# A nanobody against ribosomal RNA methyltransferase H

The target was ribosomal RNA large subunit methyltransferase H from an Acidobacteriota bacterium: MKLRVLWIAPKSRSKEPAYDALTREYASRISKYQSIEASDLHNESSLLKLLEQSAGRTKPLLVLLDNRGKDITSEQFADFIESQHSADVQQLIFAIGPADGFSDAARRAASRILSFGKMTLPHELARVVLLEQIYRAFTIIRKHPYHCGHSSISRGLISPK

The starting binder was a 121-residue nanobody: QVQLQESGGGLVQAGGSLRLSCAASRSISSLIAINWYRQPPGMQRELVATIFGDDLFAYADSVKGRFTISRDRARNTVYLQMNSLKPEDTGVYYCNAVVNPDGSIKVPSYWGQGTQVTVSS

The site combined a helical surface with neighboring loops. The binder's CDR1, CDR2 and framework lay against the helices, around target L22, Y26, L125 and E132, while CDR3 made backbone hydrogen bonds to target loop residues I72, S74 and F116. Numbering is sequential along each chain and follows no antibody scheme.

All structures and binding changes came from computational prediction, and none was measured. Each mutant was built on and compared with the incumbent, the best design up to that point.

## 1. F52Y and G103L

The binder's F52, in CDR2, lay among target L22, Y26, L125, V128 and V129, and G103, in CDR3, bonded through its backbone to target S74. The predicted verdict on F52Y with G103L was destabilizing for binding.

Y52 traded target V129 for E132, while L103 kept the S74 bonds. Binder D55 lost its salt bridge to target R29, and binder V107 its backbone bond to target F116. A hydroxyl may have suited the nonpolar patch poorly, but neither mutation was isolated.

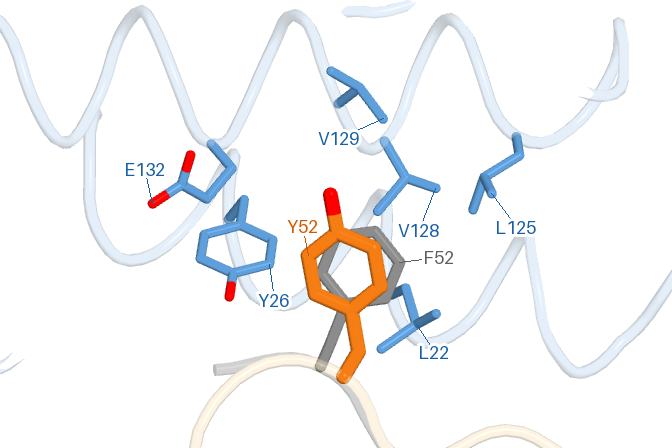
F52Y with target L22, Y26, L125, V128, V129 and E132, showing the old side chain in gray, the new one in orange and target residues in blue. Throughout, dashed lines are the polar contacts of just the one model drawn; some don't hold up in repeat predictions, and the text doesn't count them.

## 2. F52W, I105S and K106H

This mutant paired tryptophan at 52 with changes to CDR3, where I105 rested against target I72, F77, L114 and F116, and K106 against target D71 and F116. With all three included, the binder was expected to underperform the incumbent.

W52 kept the old contacts and added target E132. S105 no longer reached target F77 or L114, H106 only grazed the surface, and binder S104 lost its hydrogen bonds. Stripping the hydrophobic side chain from 105 was a plausible, unproven cause.

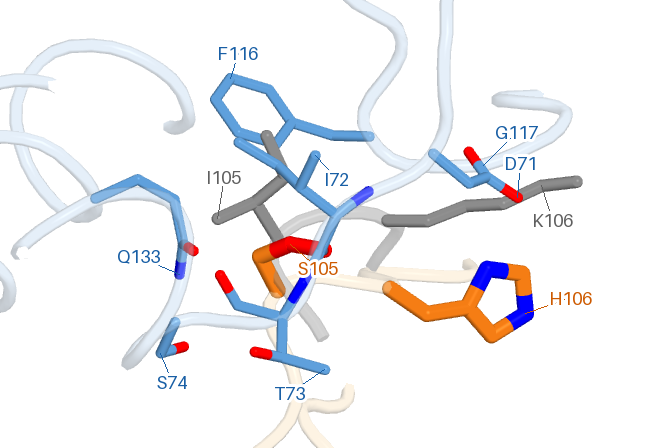
I105S and K106H with target residues including D71, I72, S74 and F116.

## 3. P108G

P108, in CDR3, had no lasting contact with the target. Benchmarked against the incumbent, P108G ranked higher for predicted binding and was carried forward.

Glycine made no steady contact either. Elsewhere, binder I32 gained target V129 and binder N100 hydrogen-bonded to target Q133, while binder I105 left target L114. Removing proline's backbone constraint may have let the loop settle more favorably.

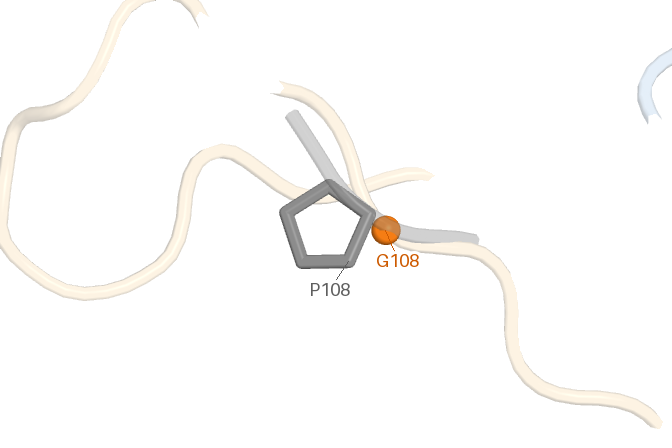
P108G, with no target residue near enough to draw.

## 4. G103D

G103 held target S74 through its backbone. The computed verdict on G103D was neutral for binding, and the incumbent stayed.

Aspartate preserved the bond between the backbones, and binder I105 regained target L114. The new carboxylate sat near the like-charged target E75 without evident net cost, perhaps because this position worked mainly through its main chain.

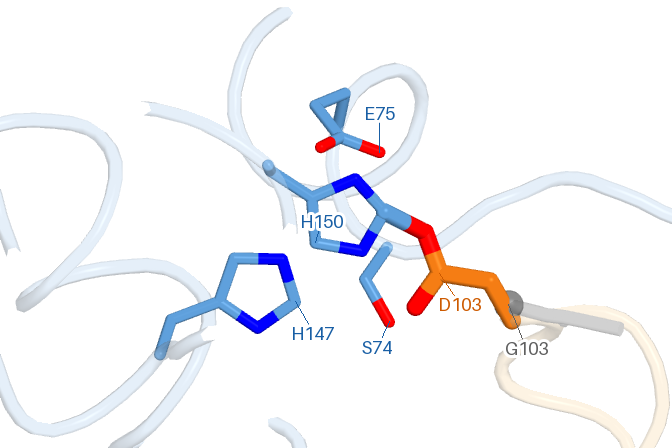
G103D with target S74, E75, H147 and H150.

## 5. K106S

K106 lay along target D71, F116 and G117. With K106S in place, the binder was predicted to track the incumbent closely, and the mutation was not kept.

Serine hydrogen-bonded to target D71 and the backbones of S115 and G117, while binder N100 lost its bond to target Q133. New polar contacts need not pay, since they often replace bonds to water.

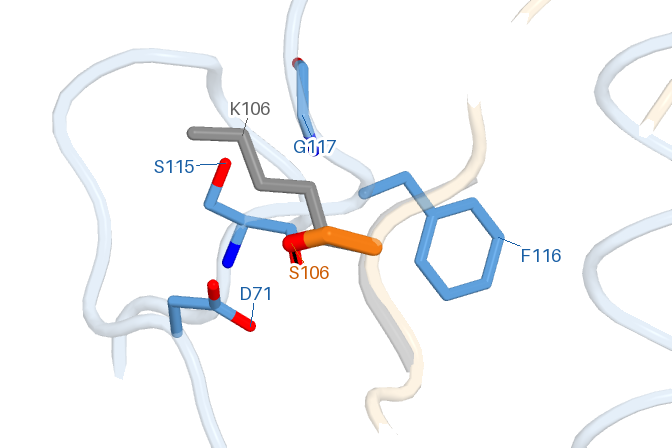
K106S with target D71, S115, F116 and G117.

## 6. A33I

A33, in CDR1, made no persistent target contact. Against the incumbent, A33I ranked far lower for predicted binding.

Isoleucine reached target L125, but binder F52 lost L125 and V129 and met E132 instead, and binder I32 also lost V129. The branched side chain apparently crowded its neighbors off the hydrophobic surface.

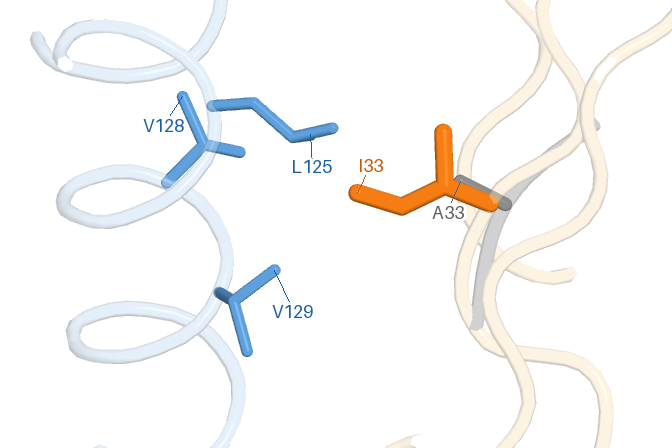
A33I with target L125, V128 and V129.

## 7. A33I, D54A and K106S

Neither A33 nor CDR2's D54 touched the target consistently, whereas K106 met target D71, F116 and G117. The three mutations together were predicted to be strongly destabilizing for binding.

S106 formed its hydrogen bonds again, and A54 found no partner. I33 once more took target L125 as binder I32 and F52 lost hydrophobic contacts. Given the single mutants, A33I was the likely cause, with the effect of D54A unresolved.

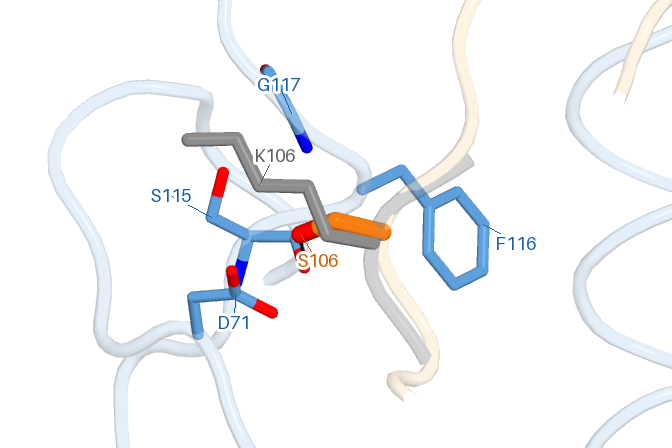
K106S with target D71, S115, F116 and G117.

## 8. D55T

D55, in CDR2, formed a salt bridge with target R29. Carrying D55T, the binder was expected to fall short of the incumbent.

Threonine only brushed the arginine. Binder L56 also lost R29, and binder I32 lost target E132. In this pose, the charge pair probably helped secure the edge of CDR2.

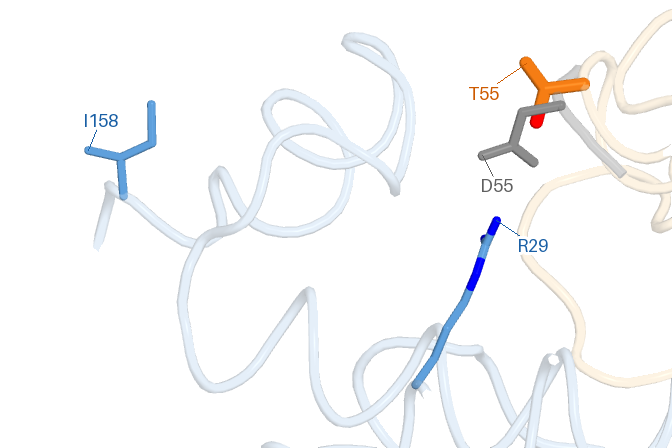
D55T with target R29 and I158.

## 9. I32H

I32, in CDR1, rested on target V129 and E132. Set beside the incumbent, I32H ranked lower for modelled binding.

Histidine found no stable contact, the binder shifted on the target, and the bond from binder N100 to target Q133 disappeared. A flat, polar ring seemed a poor substitute for the branched aliphatic chain.

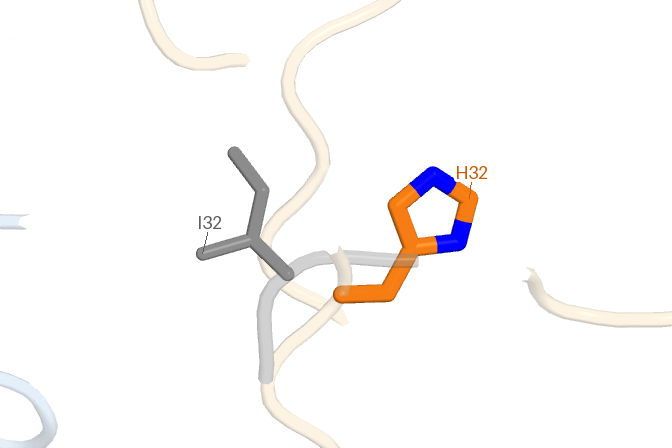
I32H, with the old binder laid onto the new pose and no target residue near enough to draw.

## 10. A58M

A58, in CDR2, sat against target A18 and L22. Methionine there was computed to be destabilizing for binding.

M58 kept target L22 and exchanged A18 for A21. Binder L47, F52 and V107 picked up target E16, E132 and M119, respectively, so the contacts did not explain the decline. A small side chain may simply have fitted closer to the helix.

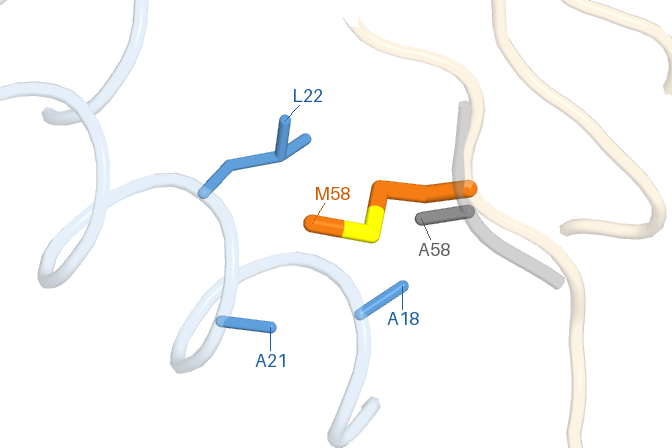
A58M with target A18, A21 and L22.

## 11. I32V, T50R and N96Y

I32 touched target V129 and E132. T50, in CDR2, skimmed target Y19 and L22, and N96, at the base of CDR3, skimmed target L125. With all three mutations, the binder was predicted to lag far behind the incumbent.

The complex could not be modelled with confidence, so no new contacts could be assigned. Arginine and tyrosine may have been too bulky, but the three effects were inseparable.

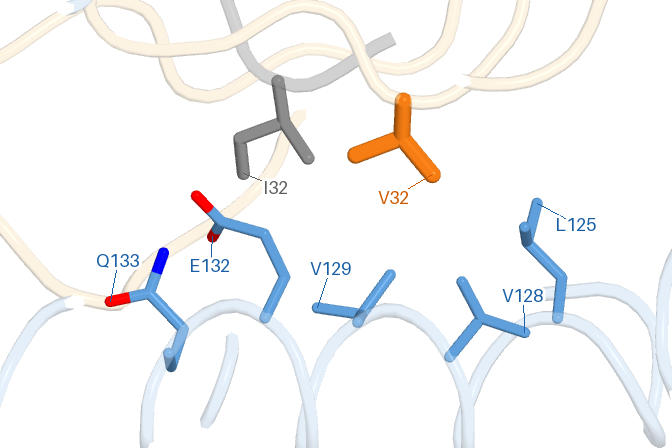
I32V with target L125, V128, V129, E132 and Q133.

## 12. G103D and K106S

This mutant changed both G103, bonded to target S74, and K106, beside target D71, F116 and G117. It ranked about level with the incumbent for predicted binding and was not adopted.

D103 retained the S74 bonds, and S106 bonded to target D71 and the S115 backbone. Binder I32 lost target V129, and binder N100 lost target Q133. Two individually neutral mutations showed no sign of cooperating.

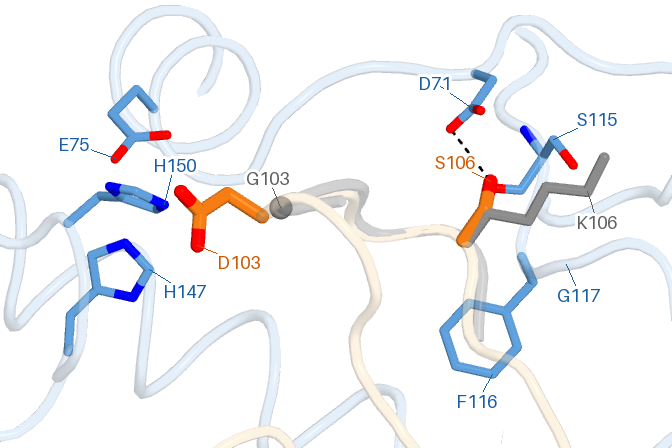
K106S and G103D with target residues including D71, E75, S115, F116 and G117.

## 13. I32F

Phenylalanine replaced the isoleucine that lay on target V129 and E132. The predicted effect on binding was destabilizing.

F32 kept both partners, but target Q133 lost its hydrogen bond to binder N100 and touched binder I105 instead. Histidine had cost the same bond, suggesting that a ring at 32 disturbed the neighboring CDR3 whether polar or not.

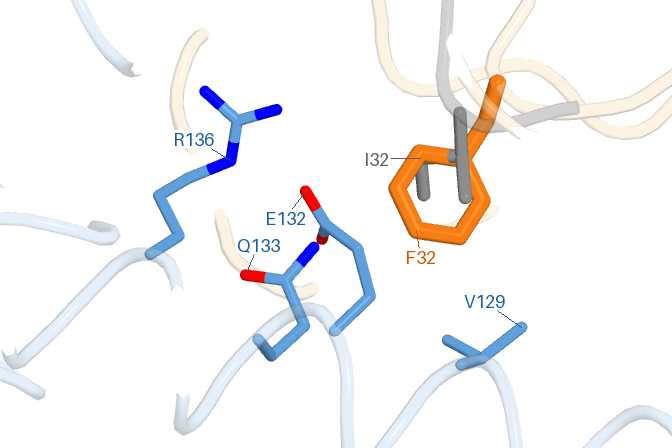
I32F with target V129, E132, Q133 and R136.

## 14. S30N, F52M and K106S

S30, in CDR1, had no regular target contact. F52 occupied the hydrophobic patch, and K106 lay by target D71, F116 and G117. With these mutations included, the binder was expected to trail the incumbent.

N30 remained free, and S106 made its usual bonds. M52 kept target L22, Y26 and V128 and gained E132, but lost L125 and V129. Since K106S alone was neutral, thinner packing at 52 may have mattered in this setting, though S30N could not be excluded.

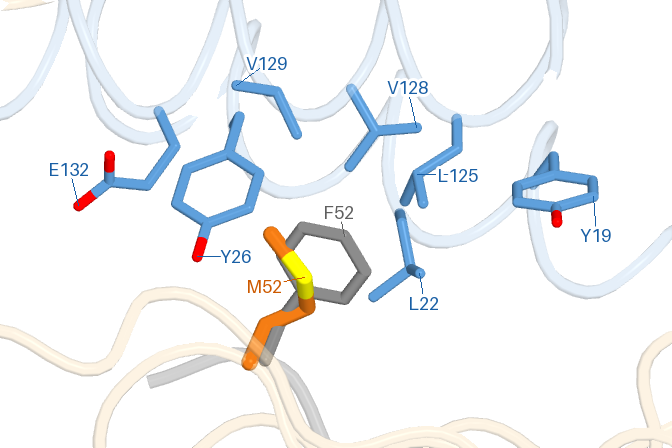
F52M with target Y19, L22, Y26, L125, V128, V129 and E132.

## 15. K106A

Alanine cut back the lysine that touched target D71, F116 and G117. K106A ranked roughly equal to the incumbent for computed binding and was left behind.

Only the contact with target F116 survived. Together with K106S, this suggested that lysine's length and charge contributed little in this pose.

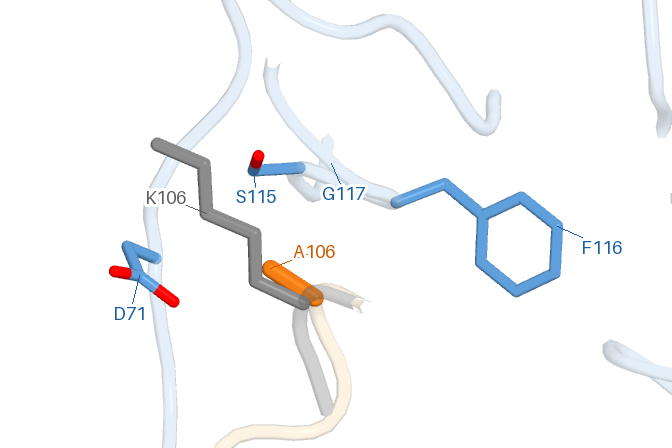
K106A with target D71, S115, F116 and G117.

## 16. S30M and S104Y

S30 had no steady partner, while S104, in CDR3, hydrogen-bonded to target D71 and the I72 backbone. The pair of mutations was predicted to be neutral for binding, leaving the incumbent in place.

M30 reached target H150, and Y104 lay across target D71, I72 and T73. Binder K106 lost target G117, and binder V107 lost target V129. Added packing may have offset the lost bonds and contacts.

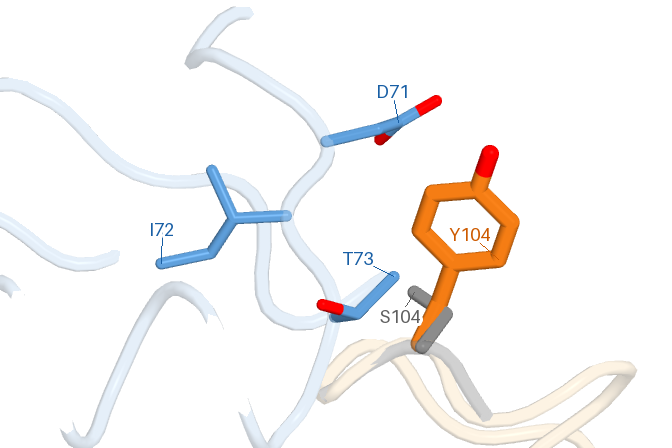
S104Y with target D71, I72 and T73.

## 17. F52M, G103D and S109Q

F52 covered target L22, Y26, L125, V128 and V129, G103 bonded to target S74, and S109, in CDR3, just reached target L121. Carrying these three mutations, the binder was predicted to outbind the incumbent, and all were retained.

The pose shifted. Q109 hydrogen-bonded to target T120 and leaned on L121, M52 touched target Y26, V128 and E132, and D103 still held S74. Binder T50 replaced binder Y37 as the hydrogen-bond partner of target Y19, and binder L47 met target P122. Binder D55 and L56 released target R29.

Glutamine's longer reach was an attractive explanation, because G103D alone had been neutral and F52M had appeared in a lower-ranked mutant. S109Q was never isolated, however, and flexible methionine may have suited the new pose.

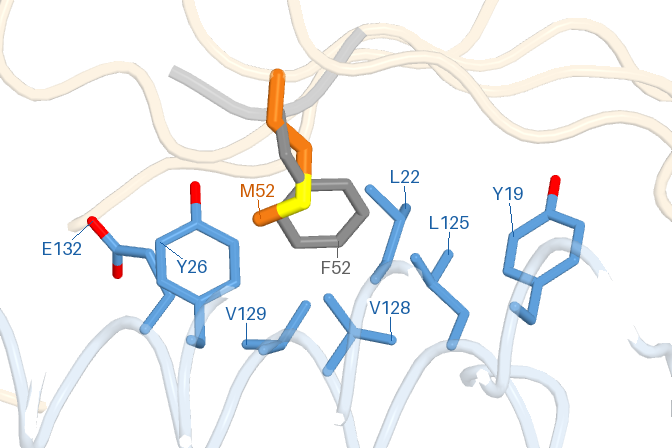
F52M with target Y19, L22, Y26, L125, V128, V129 and E132.

## 18. F57T and S104K

F57, in CDR2, made only glancing contact with target L22, and S104 hydrogen-bonded to target D71. Benchmarked against the new incumbent, F57T with S104K ranked higher for predicted binding, and both were kept.

T57 stayed marginal, and K104 lay against target D71. Binder M52 reached target L22, while binder D54 gained a hydrogen bond to target Y26 and a salt bridge with R29. Binder I32, L56 and V107 lost target E132, E25 and V129, respectively. A resettled CDR2 or added positive charge near D71 could have helped, and neither mutation could be credited alone.

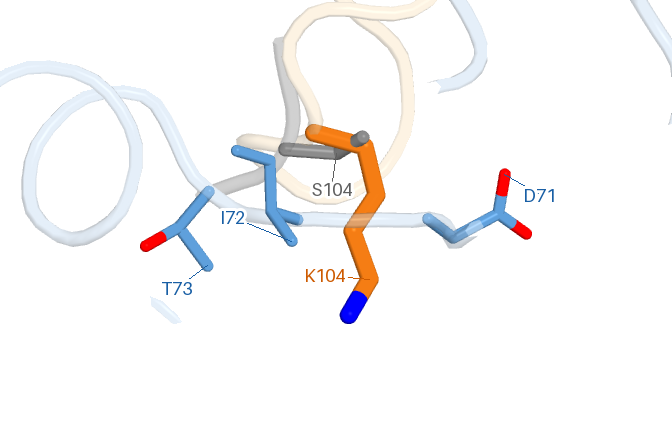
S104K with target D71, I72 and T73.

## The resulting design

The best design carried F52M, F57T, G103D, S104K, P108G and S109Q: QVQLQESGGGLVQAGGSLRLSCAASRSISSLIAINWYRQPPGMQRELVATIMGDDLTAYADSVKGRFTISRDRARNTVYLQMNSLKPEDTGVYYCNAVVNPDDKIKVGQYWGQGTQVTVSS

Its interface was modelled with confidence, and its predicted binding ranked far above that of the starting nanobody.

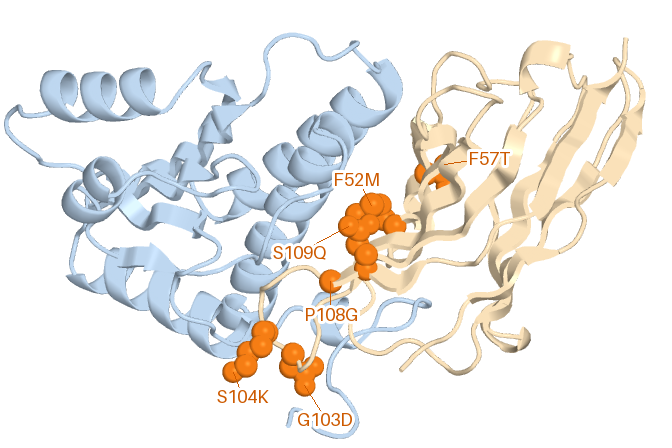
The whole final complex, with the target pale blue, the binder pale orange and side chains that differ from the start as orange spheres.

## What the target wants from a binder

On the helices, the predictions favored close-fitting nonpolar side chains: isoleucine at binder position 32 against target V129, leucine at 47 and 56, and alanine at 33 and 58. Position 52, facing target L22, Y26 and V128, held phenylalanine or, in the shifted pose, methionine. Polar partners completed this surface, with binder T50 bonding to target Y19 and a CDR2 aspartate, first D55 and finally D54, pairing with target R29.

Along the loops, the favored designs bonded the backbones of binder 103, 105 and 107 to target S74, I72 and F116, and set hydrophobic I105 against target F77 and F116. Glycine at 108 was the one isolated predicted gain. Binder N100 reached target Q133, and Q109 reached target T120. The final design placed lysines at 104 and 106 by target D71, the latter in a salt bridge, although 106 had tolerated small residues in the earlier pose.

The predictions argued against rings at 32, extra bulk at 33 or 58, and removing the acidic partner of target R29. Larger aromatics at 52, serine at 105 and bulky residues at 50 and 96 also warranted caution, though they appeared only in combinations.